The target was arsenate reductase from Flavobacteriales: MHYNQNELVLLYNSERAKDRKTLAYALTVTSKINRQDLNAVRLSDTMLVMMLDRLGMDCKSLLNKADPYYQTYIRGKEMEPGDWYSVVKHRPSLLRAPVALYRGKAIVCETPTDVYKIAGNPVVI

The starting nanobody, numbered sequentially along its chain, was: QVQLVESGGGLVQAGDSLRLSCAASGLTLSTYVMGWFRQAPGREREFVASIPSGSTTYYGTDSVKGRFAISRDNAKNTMYLQMNSLKPEDTAVYYCAAIDPDPPYDPKVYWGQGTQVTVSS

The two are predicted to dock like this:
Amino acid sequence: MHYNQNELVLLYNSERAKDRKTLAYALTVTSKINRQDLNAVRLSDTMLVMMLDRLGMDCKSLLNKADPYYQTYIRGKEMEPGDWYSVVKHRPSLLRAPVALYRGKAIVCETPTDVYKIAGNPVVI
Amino acid sequence: QVQLVESGGGLVQAGDSLRLSCAASGLTLSTYVMGWFRQAPGREREFVASIPSGSTTYYGTDSVKGRFAISRDNAKNTMYLQMNSLKPEDTAVYYCAAIDPDPPYDPKVYWGQGTQVTVSS
């Protein structure tokens, strides 16, 4: 996956309505969207490290705890960072989504409107 | 067919107020994410304000925050942008936009034609 700071990169799960809604909201922020479907994306260790650093999160925190794979194989385990990266690279759909990256910042979008938090200065709700 | 028509632009002096309107047809405005964008000469189009489904509003930059207010009138199928304390840097063509928040596959942004706002010092 290529990262261009002039684009809004949205990592999303195309099979989830919430994620598609977040993509629609992101298009109201900018026309320069780099959409990355977690069902097809290929992530590198470098991209994961950069993304986690900008999020201020560790890798396990970025996993979707509601995922059946997480509940069966991940819950309760501790691993070295490289082992977590390997898990995510083999199963990117395990990531909490959507994740937006724009102009050197990153956020996890818990709701579709969270994409506006990365669009610029803080906004009034 | 979907149509968005902006109005209310014009030439004003710094400190004045304007209210822009975006009249929608071919869609029910209350079910769409609505927003305002602007483009000044030589600059990229920038996000000004958005009102997603519901009542919450979002604004693009600190320079418009507190001066601009987005709203809608669902009975008139019309969105507004109230612009107060206008500054010369607010000079731009203002566009309204609409997008279905639940797209079937590939979301499409509908754009209006734009209305010119010019603020002289």

Every structure and binding effect here was predicted by computer rather than measured.

The first design combined S50T and P107G, which pushed predicted binding downward. In the starting binder, Ser50 of CDR2 hydrogen-bonded to the target's Tyr116, and Pro107 of CDR3 rested on the target's helical residues Leu23 and Leu27. The variant could not be placed reliably. Glycine may have removed hydrophobic contact and loosened the loop, but its effect could not be separated from the threonine's. The starting nanobody remained the incumbent, the best design so far and the parent of the next.

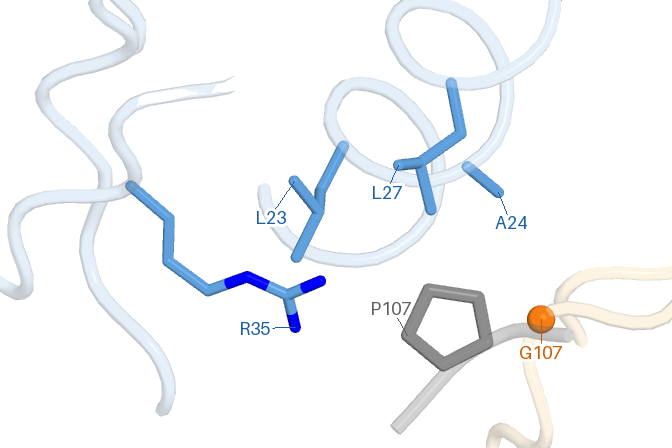
P107G beside target Leu23, Ala24, Leu27 and Arg35, with the old side chain in gray, the new residue in orange and the target's residues in blue. Each close-up shows one of several predicted models, with close polar atoms joined by dashes; the text goes by what most predictions agree on, which may be fewer bonds.

Against the incumbent, the design with V33P, Y58S and P103I lost on predicted affinity. It altered a contact in every CDR: binder Val33 had lain against target Tyr25 and Thr28, binder Tyr58 against target Thr113 and Tyr116, and binder Pro103 against target Ala24. No trustworthy complex emerged to show which change mattered, and all three were dropped.

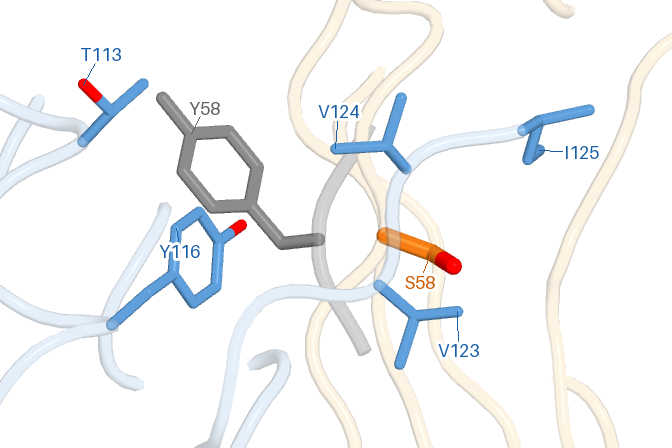
Y58S near target Thr113, Tyr116 and Val123 to Ile125.

Introducing P52S and Y58S into CDR2 greatly decreased the binder's computed affinity. Its Pro52 had touched target Tyr25, and its Tyr58 had hydrogen-bonded to target Thr113 as well as packing there. Trading two rings for small polar side chains plausibly left too little surface to bury, although the variant's binding mode was too uncertain to confirm this. The incumbent stood.

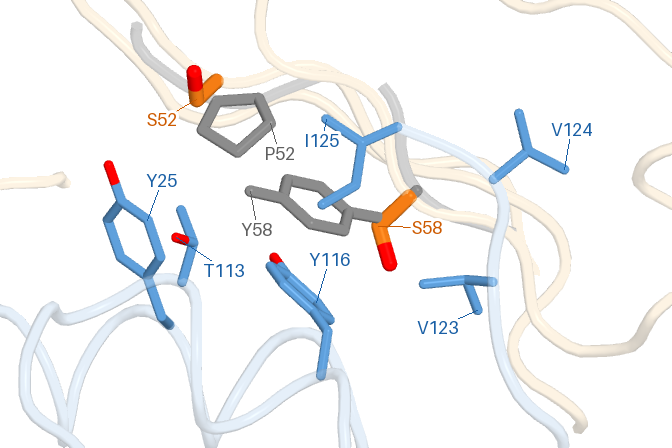
Y58S and P52S, with the variant laid onto the earlier design's pose, near target Tyr25, Thr113 and Tyr116.

V33H and Y58P in the binder greatly strengthened modelled binding, and the nanobody shifted on the target. In CDR1, His33 both packed against target Tyr25 and hydrogen-bonded to it, something valine's side chain could not do. In CDR2, Pro58 gave up the tyrosine's contacts and settled against target Ile125, forming a backbone-to-backbone hydrogen bond.

The shift also brought binder Phe37 to target Tyr116, binder Glu44 to target Tyr102 and binder Thr57 to target Val124. Meanwhile, Glu44 lost its salt bridge with target Lys32, and binder Ser50 left target Tyr116. The gain probably reflected this whole rearrangement, and neither mutation could be credited alone. This design became the incumbent.

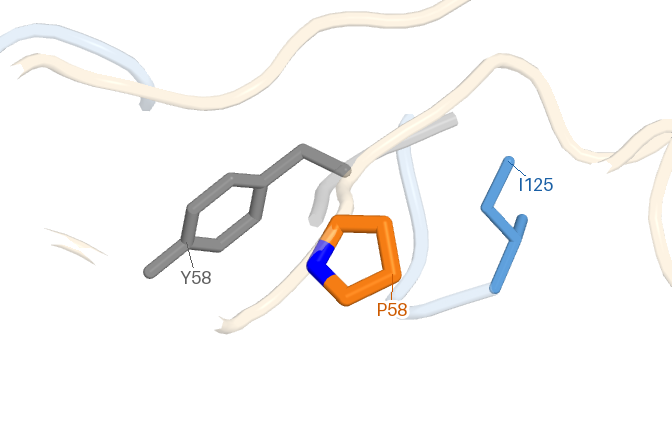
Y58P beside target Ile125, with the old binder laid onto the new pose.

With Y59I in CDR2, predicted binding improved over the incumbent. Binder Tyr59 had spread across target Thr113 and the strand residues Pro122, Val123 and Val124, whereas Ile59 touched only Thr113 and Val123. The extent of contact therefore did not explain the gain. A compact, β-branched side chain may have fitted this nonpolar spot better and favored an extended backbone beside the strand. Ile59 was carried forward.

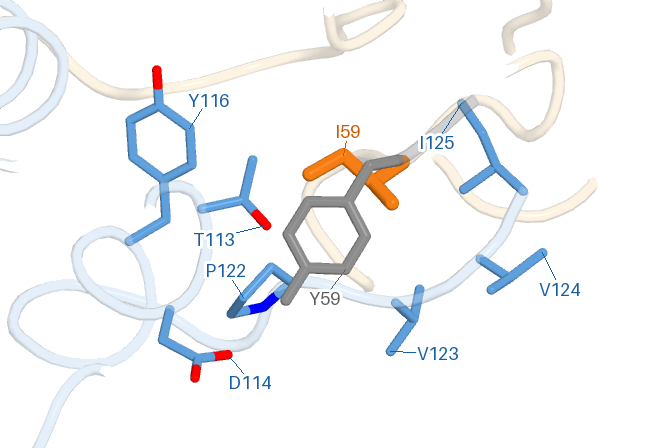
Y59I among target Thr113, Tyr116 and Pro122 to Ile125.

For P101L, P104A and Y105W, all in CDR3, the prediction was reduced binding. Binder Leu101 leaned on target Lys21 and Tyr25 but lacked the proline's backbone hydrogen bond to Lys21. At binder position 105, contact with target Ser14 gave way to a backbone hydrogen bond with target Arg35, while position 104 still only grazed target Arg20. Removing two prolines may have made the loop more costly to order on binding. None of these mutations was kept.

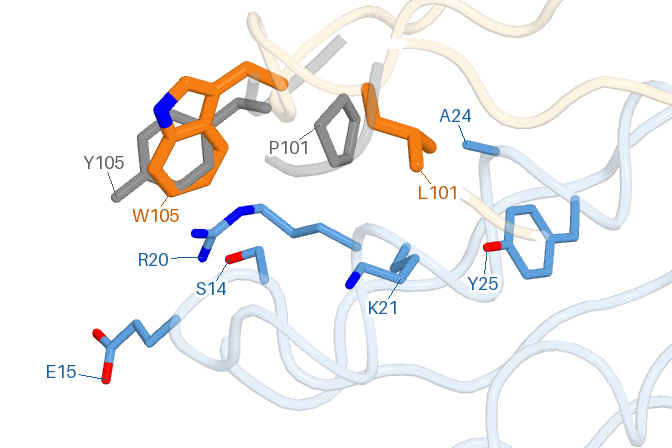
Y105W and P101L near target Ser14, Arg20, Lys21 and Tyr25.

On its own, P104S left predicted binding basically where it was. Proline and serine alike merely brushed target Arg20, suggesting that this CDR3 side chain contributed little. Binder Glu44 picked up contact with target Arg103 without evident benefit, and the incumbent kept its proline.

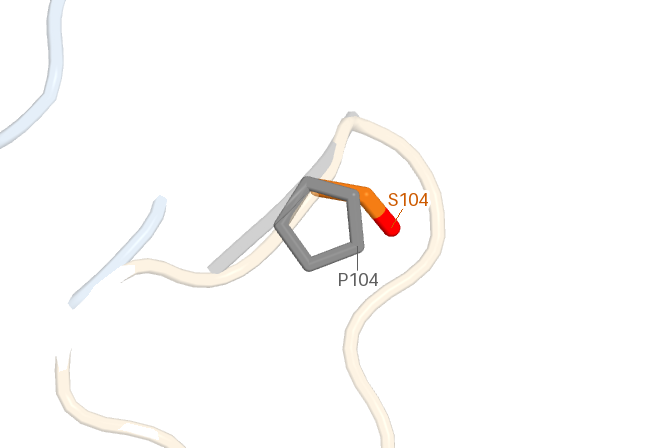
P104S, with no target residue close enough to be drawn.

Set against the incumbent, the design carrying P58I, Y105M and P107R lost heavily on computed affinity. Binder Pro58 had bonded to the backbone of target Ile125, binder Tyr105 had touched target Ser14, and binder Pro107 had covered target Leu23 and Ala24. A long, charged arginine seemed ill suited to that last, nonpolar patch, but with three mutations and no dependable pose this remained a guess. The design was discarded.

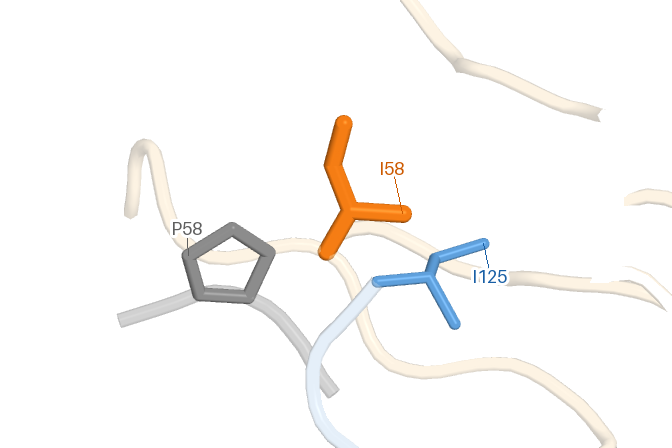
P58I beside target Ile125.

Introducing P103G into CDR3 decreased the expected affinity. Binder Pro103 had nestled against Arg20, Lys21 and Ala24 on the target helix while its backbone hydrogen-bonded to Arg20. Glycine retained only a glancing contact with Arg20. Since glycine could in principle have made the same backbone bond, the proline ring probably supplied both packing surface and the loop shape needed for it. Pro103 stayed.

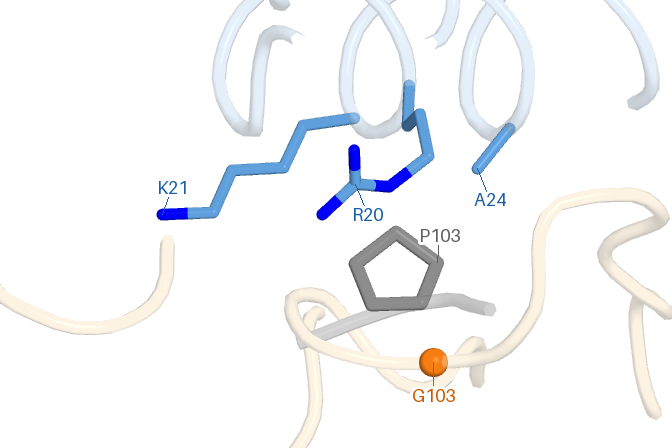
P103G facing target Arg20, Lys21 and Ala24.

Together, P52R, P103D and P104V in the binder sharply weakened predicted binding. Binder Arg52 touched target Thr113 as the proline had, and binder Val104 packed against target Arg20. Binder Asp103, however, held no lasting contact, despite the positive charges on target Arg20 and Lys21. Elsewhere, binder Ile59 exchanged target Thr113 for Pro122 and Val124. Given the glycine result, losing Pro103 likely accounted for part of the decline. The incumbent was unchanged.

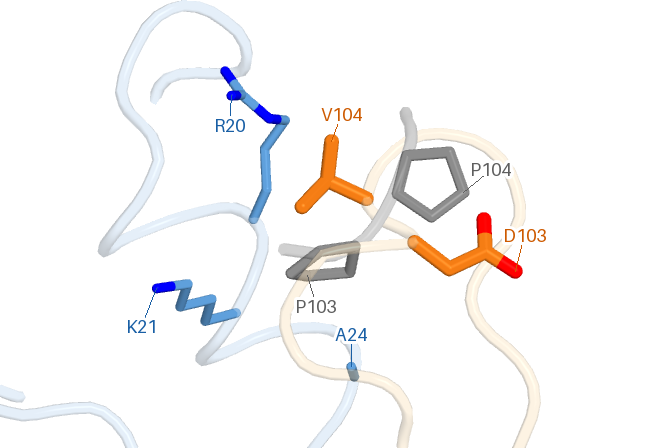
P103D and P104V near target Arg20, Lys21 and Ala24.

With I59D, modelled binding deteriorated steeply versus the incumbent. Isoleucine had packed against target Thr113 and Val123, whereas aspartate scarcely reached Thr113. Binder Pro52 also lost target Thr113, and binder Lys65 lost target Ile125. A carboxylate is costly to strip of water, and this largely nonpolar surface presumably offered nothing in return. Ile59 was retained.

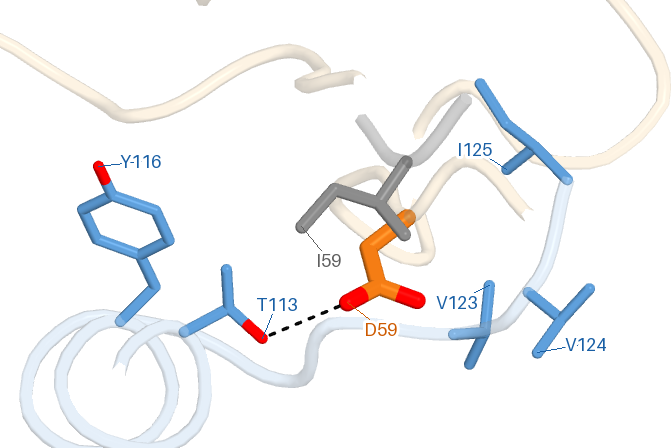
I59D near target Thr113, Tyr116 and Val123 to Ile125.

Next came S53F in CDR2 and V109Y in CDR3, for which the predicted call was much reduced binding. Binder residue 53 only skimmed target Tyr25 in either form. Binder Val109 had sat against target Leu27 and Thr28, but tyrosine kept only Leu27. The added aromatic bulk may have fitted poorly, though these modest contact changes did not explain so large a drop. Both mutations were abandoned.

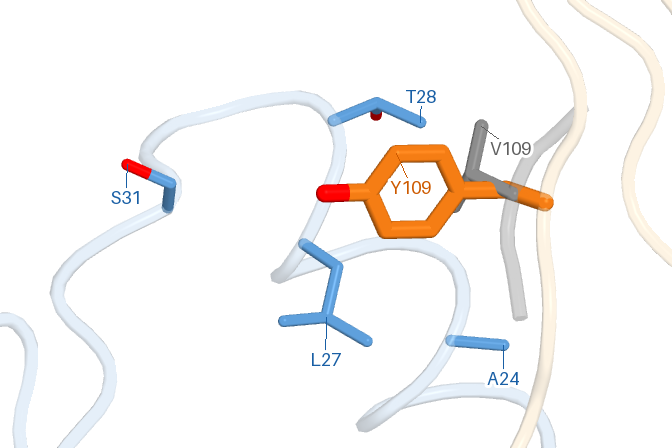
V109Y beside target Ala24, Leu27, Thr28 and Ser31.

I99M and V109I, both in CDR3, pushed computed binding downward. Binder Ile99 had covered target Ala24, Tyr25 and Thr28. Methionine lost Ala24, as did binder Pro103, while binder Ile109 gained it alongside its existing contacts. Both mutations preserved hydrophobicity, so the result suggested that this helix face was also sensitive to shape. The incumbent held.

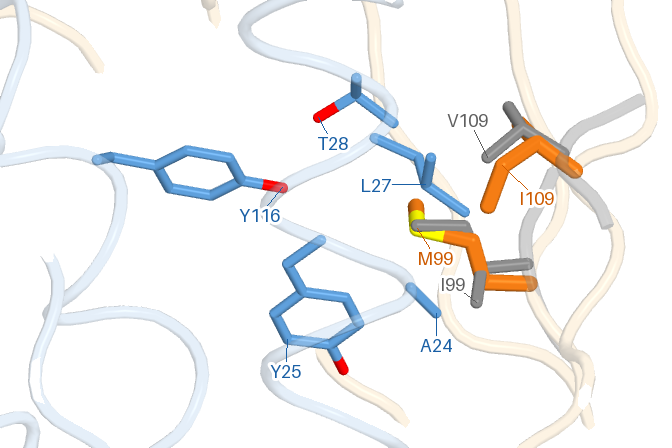
I99M and V109I against target Ala24, Tyr25, Leu27 and Thr28.

Against the incumbent, the design with H33D, P58R and P104T won on predicted affinity. Binder Asp33 preserved the hydrogen bond and packing with target Tyr25 and added a salt bridge to target Lys21, one helical turn away. Binder Arg58 kept the backbone bond with target Ile125, and binder Thr104 remained at the fringe of target Arg20.

Elsewhere, binder Ile59 extended to target Pro122 and Val124, and the backbone of binder Tyr105 bonded to target Arg35. The binder's Pro52, Pro103 and Val109 lost touch with the target's Thr113, Ala24 and Leu27, respectively. The salt bridge was an appealing explanation for the gain, but no design isolated it. All three mutations entered the new incumbent.

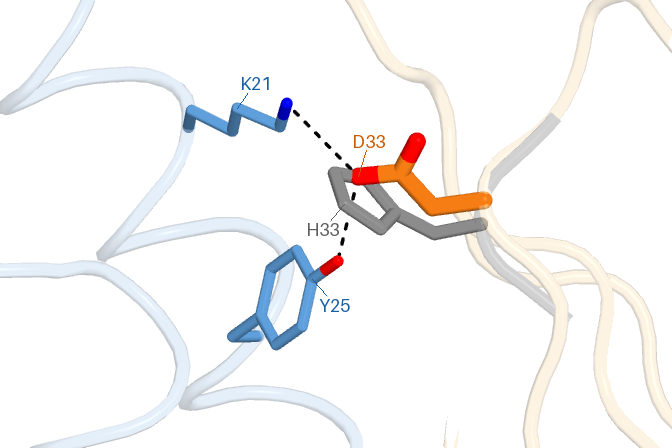
H33D beside target Lys21 and Tyr25.

Introducing D102Y into CDR3 left the modelled affinity about the same. Binder Asp102 had made only marginal contact with target Arg20, and its tyrosine replacement found no steady partner. Little was apparently lost or gained, and the aspartate stayed.

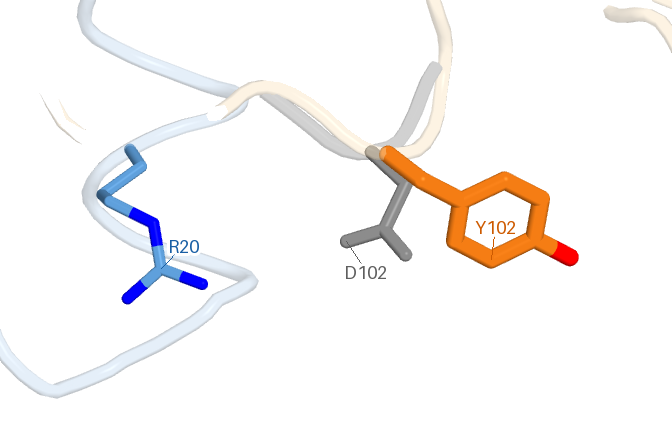
D102Y near target Arg20.

I59P and Y105I in the binder weakened predicted binding and shifted the pose. Binder Ile105 kept the backbone bond to target Arg35, but binder Pro59 lost all the isoleucine's packing. Its neighbors Arg58 and Gly60 lost their backbone bonds to target Ile125 and Val123, and binder Glu44 lost its hydrogen bond to target Tyr102. A new salt bridge from binder Asp102 to target Arg20 and renewed contact between binder Pro103 and target Ala24 did not compensate. Proline at 59 probably disrupted the strand pairing, though it was not tested alone. Neither mutation was adopted.

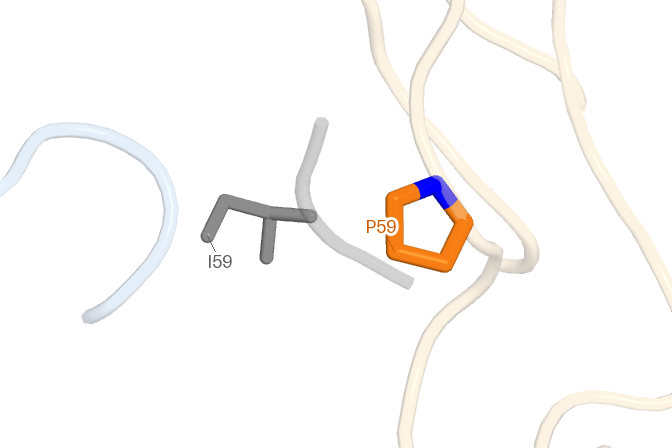
I59P, with the old binder laid onto the new pose and no target residue close enough to be drawn.

The best design overall carried V33D, Y58R, Y59I and P104T relative to the start, and was predicted to bind far better, with a confidently modelled interface. Its sequence was: QVQLVESGGGLVQAGDSLRLSCAASGLTLSTYDMGWFRQAPGREREFVASIPSGSTTRIGTDSVKGRFAISRDNAKNTMYLQMNSLKPEDTAVYYCAAIDPDPTYDPKVYWGQGTQVTVSS

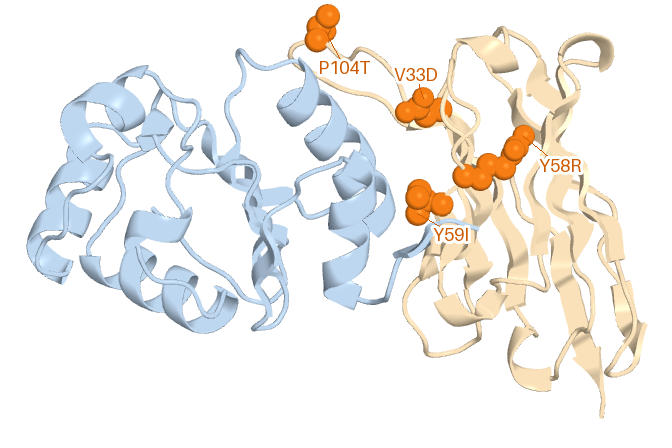
The whole final complex, with the target in pale blue, the binder in pale orange and the side chains that differ from the start as orange spheres.

The predictions favored a binder that gripped two regions of the target. On the helix spanning target Arg20 to Thr28, they favored a polar residue at binder position 33 that could hydrogen-bond to target Tyr25, with aspartate also pairing with target Lys21. Around it they favored compact nonpolar side chains at binder Ile99, Pro103, Pro107 and Val109, although only Pro103 was tested singly. Nearby, binder Asp106 and the backbone of binder Tyr105 held target Arg35.

Along the target's C-terminal stretch, Asn121 to Ile125, the predictions favored backbone pairing through binder residues 58, 60 and 62, with a hydrophobic, β-branched isoleucine at 59. Position 58 made its backbone bond as either proline or arginine. The binder's framework, never mutated, contributed Phe37 and Phe47 against target Tyr116, and Glu44 against target Tyr102 and Arg103.

Binder positions 102 and 104 tolerated the single mutations tried. The predictions disfavored aspartate at 59 and the loss of Pro103. Less certainly, since these came in combinations, they also disfavored proline at 59, replacement of Pro107, and longer or bulkier side chains at 99 and 109.